The binder, a nanobody, covers a mixed patch of the target, a Type II toxin-antitoxin system RelE/ParE family toxin from Streptacidiphilus. The patch is built mainly from strands, with a helix and loops at its edges, and it sets acidic and basic side chains around a few greasy ones. Toxins of this family are normally held in check by a partner antitoxin. Any effect on binding described here is a computed prediction, as are the structures; none of it was measured.

Target sequence: MSLPPRWTVAASEHAADTLQAVLKSGDERLYRAVLLFLRGAALELGSALAAGHRPPGLRLDDGRIALDVPREPVVVYYLADTARRELFVTDVIWLG

Starting nanobody sequence: EVQLVESGGGLVQAGGSLRLSCVASGITVRQSMLAWYRQPPGNERDWVATIIAELTKYADSVKGRFTVSRDNAKNTLYLQMNSLEPEDTATYYCWDRWSKIWGQGTLVTVSS

Here is the predicted structure of the unmutated complex.
Amino acid sequence: MSLPPRWTVAASEHAADTLQAVLKSGDERLYRAVLLFLRGAALELGSALAAGHRPPGLRLDDGRIALDVPREPVVVYYLADTARRELFVTDVIWLG
Amino acid sequence: EVQLVESGGGLVQAGGSLRLSCVASGITVRQSMLAWYRQPPGNERDWVATIIAELTKYADSVKGRFTVSRDNAKNTLYLQMNSLEPEDTATYYCWDRWSKIWGQGTLVTVSS
């Protein structure tokens, strides 16, 4: 019996730069909240796809999927990368 | 200044193939999120394909027929279009997500 494949988070340079900007602003709590949310979202994505369900979030016309980070001023856009089992974050929109 | 210049459009018969190019300046295609859109005559601009890092995504209407790729040395994005249909007739645009710059477009006409 093999363990189920684990899904992880990856990010574009653009998204990573935005997350670094949050950290450099001194808002370490928000930075960590977003990272924790994304790790959970990657597991949820993997579970949804394994069950034959659609990926979590709002699908946009350009193929991206949007996720609101609960109770935070952040929206995340991602693509599902099934070959690498990654939630690939394309953009992070930080409103603060 | 970001500029995107498409080329390779033309008249092709149904079932044929065509390769579009989008030469970029002011951005590095390797690090960019780039897309192809098309605008059929009298209609709105529709998403065709996206490439970022090693990911590609396609609209359902073109899956299996179109392939997006890039040549990082030439800083160029490509769209290989096979098994063309008259419904593929459109002006094709490349687009950079981060700069929000569009190319000028290249016309593809597929005759039956």
């Amino acid at each position: 019996m093999s363990l189920p494949p684990r899904w992880t988070v990856a990010a574009s340079e653009h998204a990573a730069d935005t997350l670094q900007a949050v950290l450099k602003s001194g808002d370490e709590r928000l930075y960590r909240a977003v990272l924790l949310f994304l790790r959970g979202a990657a597991l949820e994505l993997g579970s949804a796809l394994a069950a034959g369900h659609r990926p979590p979030g709002l699908r946009l016309d350009d193929g991206r999927i949007a996720l609101d980070v609960p109770r935070e001023p952040v929206v995340v856009y991602y693509l599902a990368d099934t070959a690498r089992r990654e939630l690939f974050v394309t953009d992070v929109i930080w409103l603060g | 200044e970001v500029q995107l210049v498409e080329s390779g459009g033309g008249l092709v018969q149904a079932g044929g193939s065509l390769r579009l190019s989008c030469v970029a300046s002011g951005i590095t295609v390797r690090q960019s999120m780039l897309a192809w859109y098309r605008q059929p005559p009298g209609n709105e601009r529709d998403w065709v394909a996206t490439i970022i890092a090693e990911l590609t995504k396609y609209a359902d209407s073109v899956k299996g027929r179109f392939t997006v790729s890039r040549d990082n040395a030439k800083n160029t994005l490509y769209l290989q279009m096979n098994s063309l249909e008259p419904e593929d007739t459109a002006t094709y645009y490349c687009w950079d997500r981060w700069s929000k710059i569009w190319g000028q477009g290249t016309l593809v006409t597929v005759s039956s």

Residues are numbered sequentially along each chain as shown, not by an antibody numbering scheme. In the starting model, binder residues I52, A53 and L55 (CDR2) lay against target F88, with L55 also reaching target L79 and D81. Binder E54 paired with target R84, and binder K57 hydrogen-bonded to the backbone of target A80. In CDR3, binder R97 formed a salt bridge with target D91 but sat near the like-charged R64, while W98 packed against target H14 and D91. This design was the first current lead.

## Trial 1

Binder with L55R in CDR2 and R97Q in CDR3: a stronger predicted hit than the current lead. L55 had rested on target L79, D81 and F88. R55 instead formed salt bridges with target D81 and E86 and packed on F88 and R84, despite the like charge of R84. Q97 gave up the salt bridge to D91 and made only slight contact with target D62 and R64. The likely benefit was a positive charge placed between two acids, though the mutations were not separated. Both were carried forward.

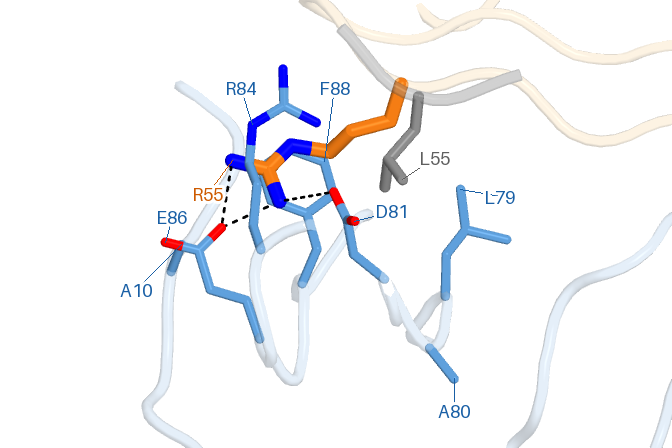
L55R in the binder, with the old side chain in gray, the new one in orange and target residues including D81, R84, E86 and F88 in blue. Only one of the repeated predictions is pictured each time, with dashes for its possible hydrogen bonds; the description keeps to bonds found in a majority of the models.

## Trial 2

The binding outcome for T50A and I52N, both in CDR2, with the current lead as the point of comparison, was a large predicted loss. In the lead, binder T50 hydrogen-bonded to the backbone of target D62, and I52 packed on target F88 and T90. The variant's pose was too uncertain to supply new contacts. Alanine cannot make the side-chain hydrogen bond, and asparagine is a polar replacement for a greasy residue; either change may have contributed. The lead was kept.

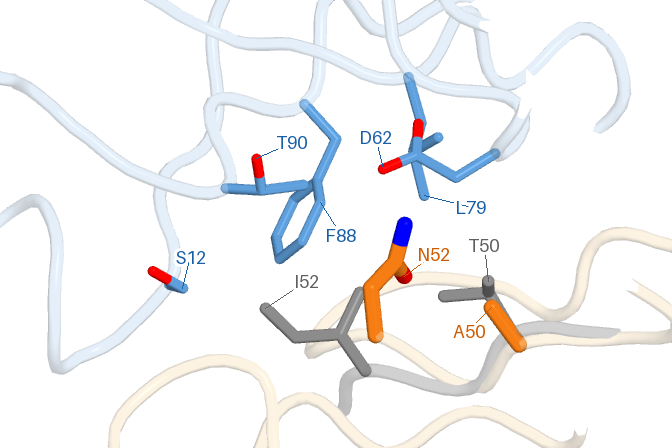
I52N and T50A laid onto the current lead's pose, near target D62, F88 and T90.

## Trial 3

The variant with R30A in CDR1 and I52F in CDR2 was predicted to underperform the current lead by a wide margin. R30 had made only marginal contact with target E13, whereas I52 was packed on target F88 and T90. No reliable placement was obtained for either new side chain. Phenylalanine is greasy but bulkier than isoleucine, so it may not have fitted the same space. With R30A present as well, that remains a suspicion. The lead was unchanged.

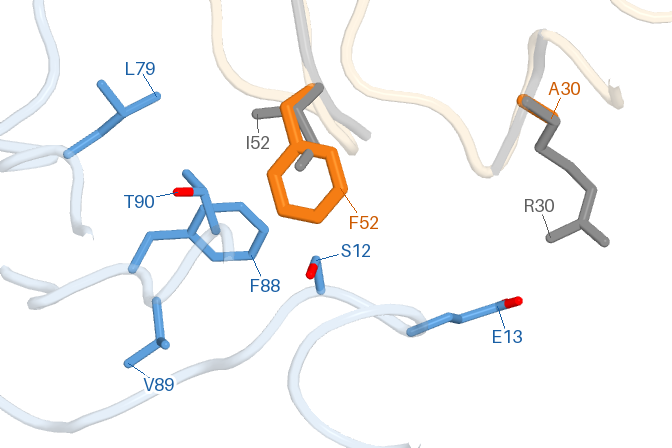
I52F and R30A laid onto the current lead's pose, near target E13, F88 and T90.

## Trial 4

For the A53E (CDR2) and W98L (CDR3) variant, predicted affinity for the target increased. A53 had only grazed target F88. E53 packed on target S12 and hydrogen-bonded to the backbone of E13, although it also sat near that residue's like charge. L98 still packed on target H14 but lost the contact W98 had made with D91. The new polar contacts of E53 plausibly outweighed that loss, but no variant tested the two mutations apart. Both entered the current lead.

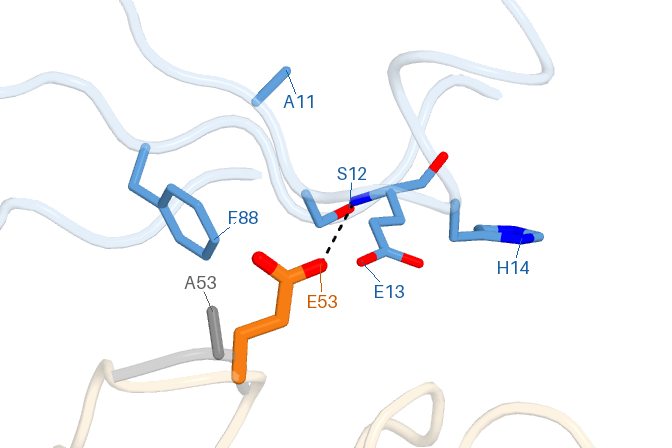
A53E in the binder, beside target S12, E13 and F88.

## Trial 5

With R55I and K57R introduced in CDR2, the predicted affinity of the binder for the target fell sharply. The lead's R55 bridged target D81 and E86, and its K57 packed on L79 and hydrogen-bonded to the backbone of A80. The model could not settle on a pose for the variant, so its contacts are unknown. Isoleucine has no charge to offer the two acids, which may explain much of the fall. K57R kept a positive charge, but its own effect was not isolated. The lead stayed in place.

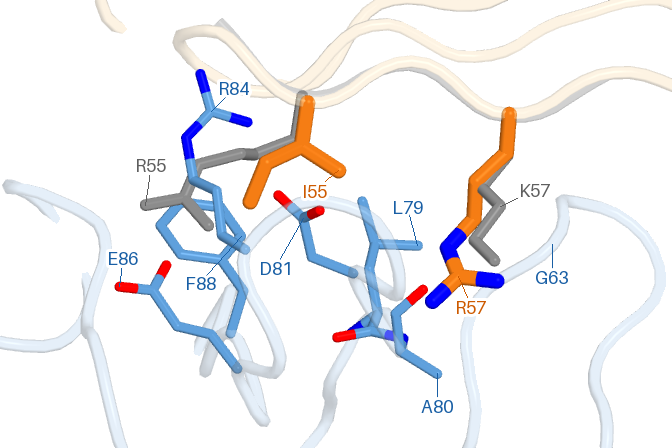
R55I and K57R laid onto the current lead's pose, near target L79, D81 and E86.

## Trial 6

K57E in CDR2 and L98W in CDR3 were flagged up, with predicted affinity above that of the current lead. E57 kept the packing on target L79 but lost K57's hydrogen bond to the backbone of A80. W98, restored to the starting residue, packed on target H14 and regained D91. Binder I52 also gained a contact with target S12. The larger aromatic side chain may account for the wider CDR3 contact; the contacts do not show what, if anything, K57E contributed. Both mutations were carried forward.

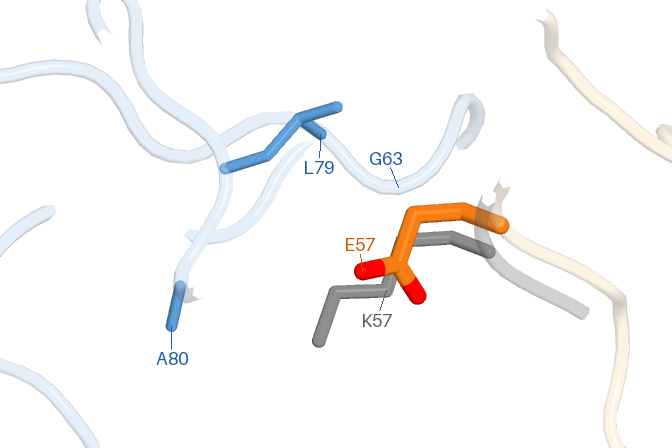
K57E in the binder, beside target G63, L79 and A80.

## Trial 7

Binder with Q31Y in CDR1 and T50S in CDR2: a far weaker predicted hit than the current lead. Q31 had hydrogen-bonded to target E13; Y31 only packed against it. S50 barely reached target D62, losing the backbone hydrogen bond made by T50. The salt bridge between binder R30 and target E13 also disappeared, as did the packing of binder W47 on G63. Serine keeps the hydroxyl but is smaller than threonine, which may have left it poorly held. The lead was retained.

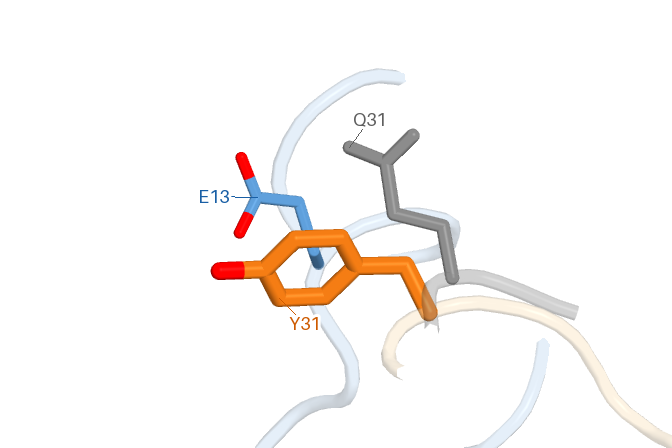
Q31Y in the binder, beside target E13.

## Trial 8

The binding outcome for Q31E in CDR1 and R55L in CDR2, with the current lead as the point of comparison, was a large predicted loss. Q31 had hydrogen-bonded to target E13, and R55 had formed salt bridges with D81 and E86. The variant's interface was not confidently resolved. Both mutations were unfavorable on charge: glutamate faced another glutamate, and leucine left two acids without a positive partner. Their shares of the loss cannot be divided. The lead did not change.

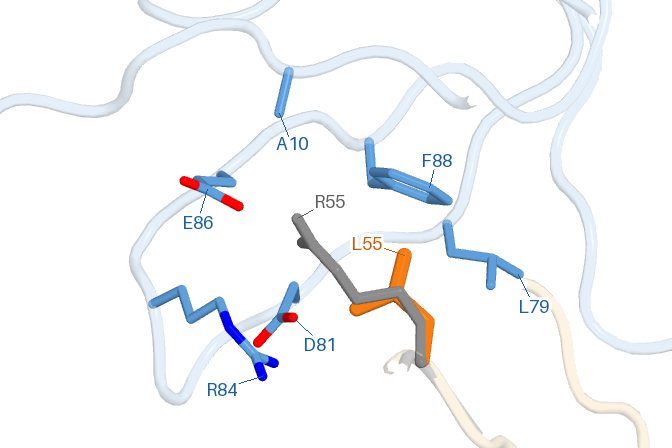
R55L laid onto the current lead's pose, near target D81, E86 and F88.

## Trial 9

The variant with R55L in CDR2 and Q97Y in CDR3 was predicted to underperform the current lead, again by a wide margin. Here the pose was resolved. L55 packed on target L79, D81 and F88, and Y97 gained a hydrogen bond to target D62 and packing on R64. Lost were R55's salt bridges, T50's hydrogen bond to the backbone of D62, and W47's contact with D61. New packing apparently did not compensate for the missing charge pairs. The lead was kept.

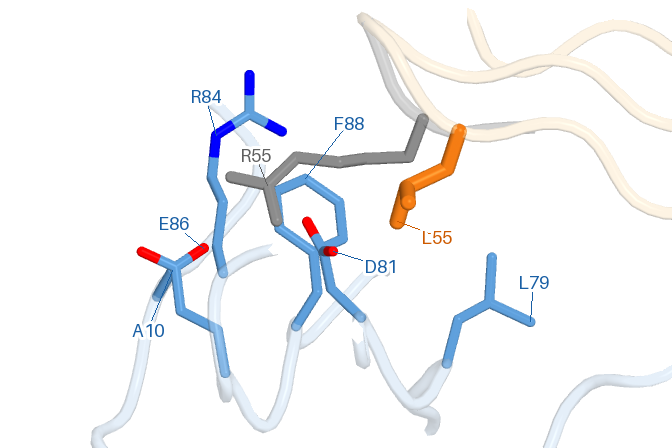
R55L in the binder, beside target L79, D81, E86 and F88.

## Trial 10

For the R30E (CDR1) and E54L (CDR2) variant, predicted affinity for the target decreased, though less severely than in the preceding trial. R30 had formed a salt bridge with target E13; E30 held no steady contact, and binder Q31 lost its hydrogen bond to the same residue. L54 made a hydrogen bond to target R84 through its own backbone, where E54 had scarcely touched it. Placing a negative charge near E13 is the likelier cause, but E54L was not tested alone. The lead stood.

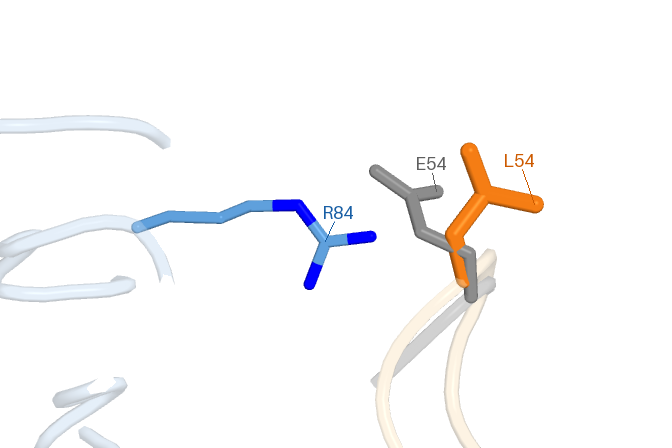
E54L in the binder, beside target R84.

## Trial 11

With E53I and R55D introduced in CDR2, the predicted affinity of the binder for the target fell far below the current lead. E53 had packed on target S12 and hydrogen-bonded to the backbone of E13; R55 had paired with D81 and E86. No trustworthy pose emerged for the replacements. Aspartate reverses the charge opposite two acids, so repulsion is a reasonable inference, while isoleucine also removes a polar group. The lead was not replaced.

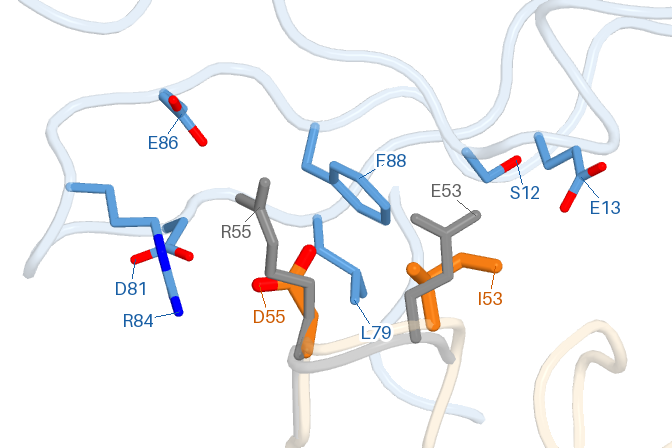
R55D and E53I laid onto the current lead's pose, near target S12, E13, D81 and E86.

## Trial 12

E53M and E57I, both in CDR2, were flagged down, with predicted affinity far below the current lead. M53 moved its packing to target F88, giving up S12 and the hydrogen bond to the backbone of E13. I57 kept L79 and added G63. Elsewhere, binder R30 lost its salt bridge with E13, and I52 lost S12. Methionine cannot replace glutamate's hydrogen bond, which may have loosened this edge of the interface. The lead was unaltered.

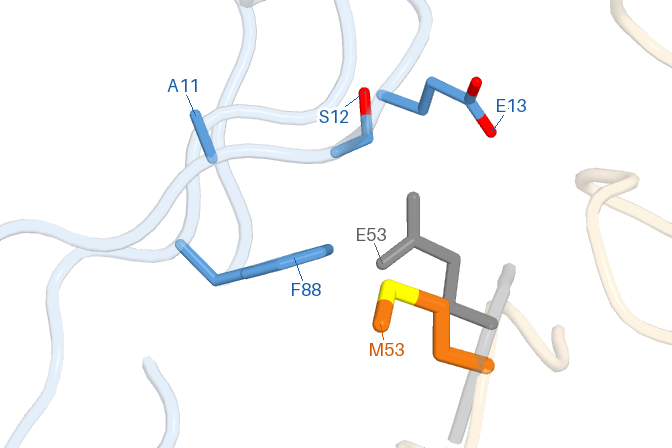
E53M in the binder, beside target S12, E13 and F88.

## Trial 13

Binder with E53T in CDR2 and Q97T in CDR3: a far weaker predicted hit than the current lead. T53 only brushed target F88 and no longer reached S12 or the backbone of E13. T97 kept slight contact with R64 but not D62. Binder R30 lost its salt bridge with E13, and W98 exchanged D91 for S12. Threonine is polar but shorter than glutamate, so reach may matter at position 53 as well as polarity. The lead remained.

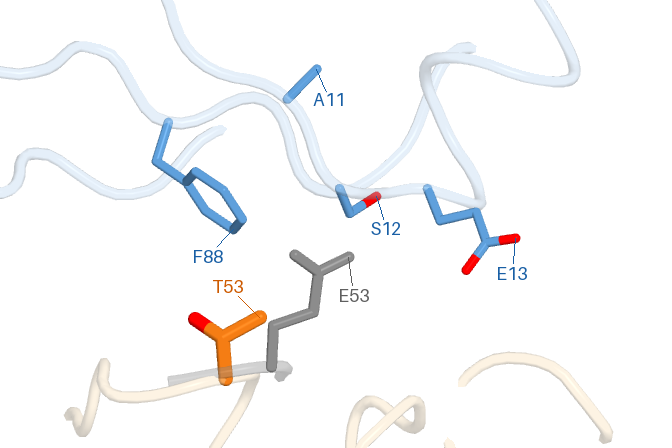
E53T in the binder, beside target S12, E13 and F88.

## Trial 14

The binding outcome for R55N in CDR2 and W98I in CDR3, with the current lead as the point of comparison, was a large predicted loss. R55 had paired with target D81 and E86, and W98 had packed on H14 and D91. The new contacts could not be read with confidence. Asparagine is polar but uncharged, suggesting that polarity alone does not replace arginine here. Isoleucine also removed the aromatic ring at position 98, so the cause is shared or unresolved. The lead was preserved.

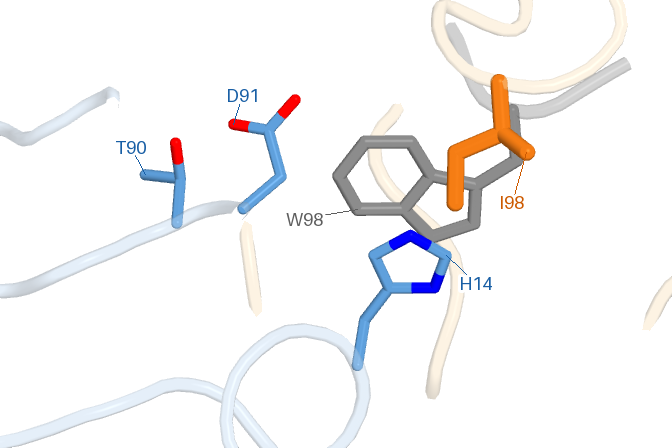
W98I laid onto the current lead's pose, near target H14, T90 and D91.

## Trial 15

The variant with R30H in CDR1 and E54M in CDR2 was predicted to underperform the current lead, by a plain rather than large margin. H30 kept no lasting contact with the target, so R30's salt bridge with E13 was gone. M54 touched target R84 as lightly as E54 had. Histidine is shorter than arginine and usually less positively charged, which may explain the lost pairing. The lead carried on.

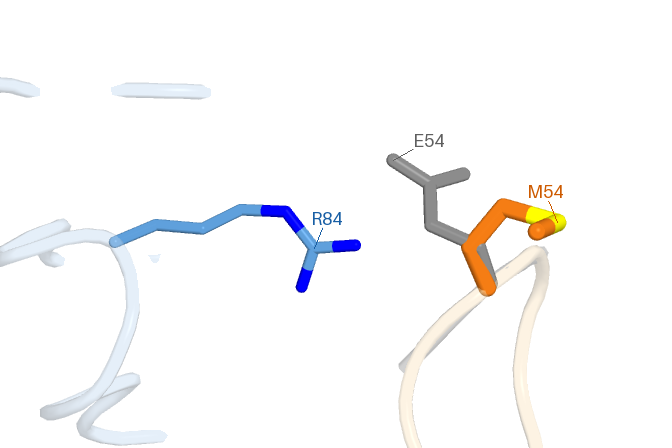
E54M in the binder, beside target R84.

## Trial 16

For the E53W (CDR2) and Q97I (CDR3) variant, predicted affinity for the target decreased greatly. E53 had contacted target S12 and the backbone of E13, while Q97 had lain only lightly against D62 and R64. Neither replacement could be placed securely. Tryptophan is much larger than glutamate and lacks its charge, so it may not suit the same spot, but Q97I was not separated from it. The lead was held.

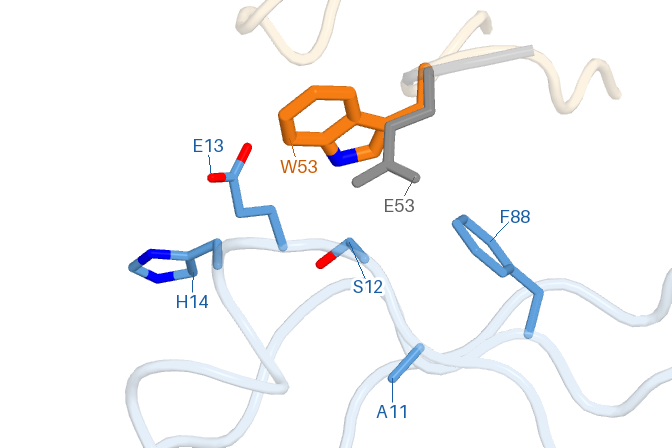
E53W in the binder, beside target S12, E13 and H14.

## Trial 17

With T50I and E57M introduced in CDR2, the predicted affinity of the binder for the target fell far below the current lead. I50 barely touched target D62, losing T50's hydrogen bond to its backbone. M57 kept L79 and added G63, while binder R30 lost its salt bridge with E13. Isoleucine lacks the hydroxyl needed for that hydrogen bond, a plausible source of the loss. The lead from trial 6 therefore finished as the overall best.

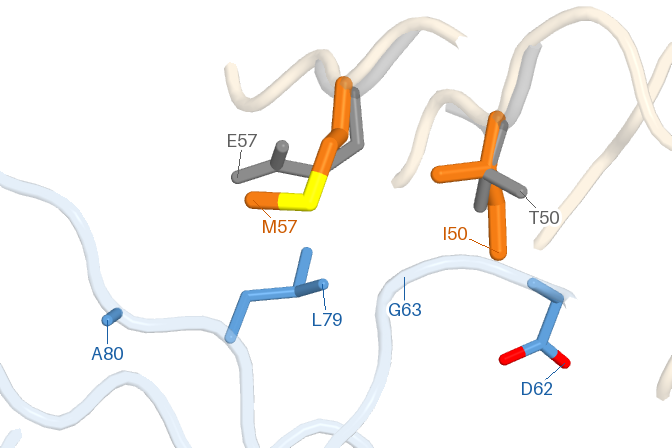
E57M and T50I in the binder, beside target D62, G63 and L79.

## Final design

Final nanobody sequence: EVQLVESGGGLVQAGGSLRLSCVASGITVRQSMLAWYRQPPGNERDWVATIIEERTEYADSVKGRFTVSRDNAKNTLYLQMNSLEPEDTATYYCWDQWSKIWGQGTLVTVSS

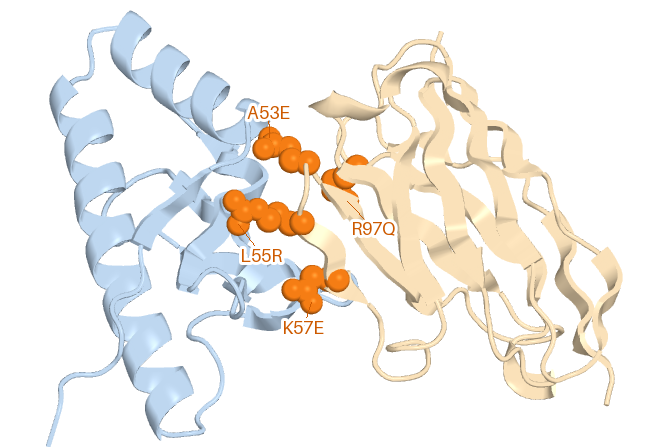
The whole final complex, with the target in pale blue, the binder in pale orange and the side chains that differ from the start as orange spheres.

The final design carried A53E, L55R, K57E and R97Q, and its predicted binding was far better than that of the start.

## What this target wants from a binder

The predictions favor a long, positively charged side chain at binder position 55, facing target D81 and E86. Leucine, isoleucine, asparagine and aspartate all accompanied large predicted losses there, though always beside a second mutation. Position 53 favored glutamate, which reached target S12 and the backbone of E13; isoleucine, methionine, threonine and tryptophan did not hold up in their pairs.

Threonine is the safest choice at position 50, where its side chain hydrogen-bonds to the backbone of target D62, and isoleucine at 52, against target F88 and T90. In CDR1, arginine at 30 and glutamine at 31 suit the acidic E13, and added negative charge there is best avoided. Tryptophan at 98 gave broader contact with H14 and D91 than leucine did.

Some positions are less settled. Glutamate at 57 and glutamine at 97 belong to the best design, but their contacts are modest and their separate effects unknown. At 54, leucine and methionine appeared only alongside changes to R30, so neither can be judged. Overall, the predictions favor matching the target's acids with positive charge and keeping the side-chain hydrogen bonds to its backbone, rather than trading either for extra greasy contact.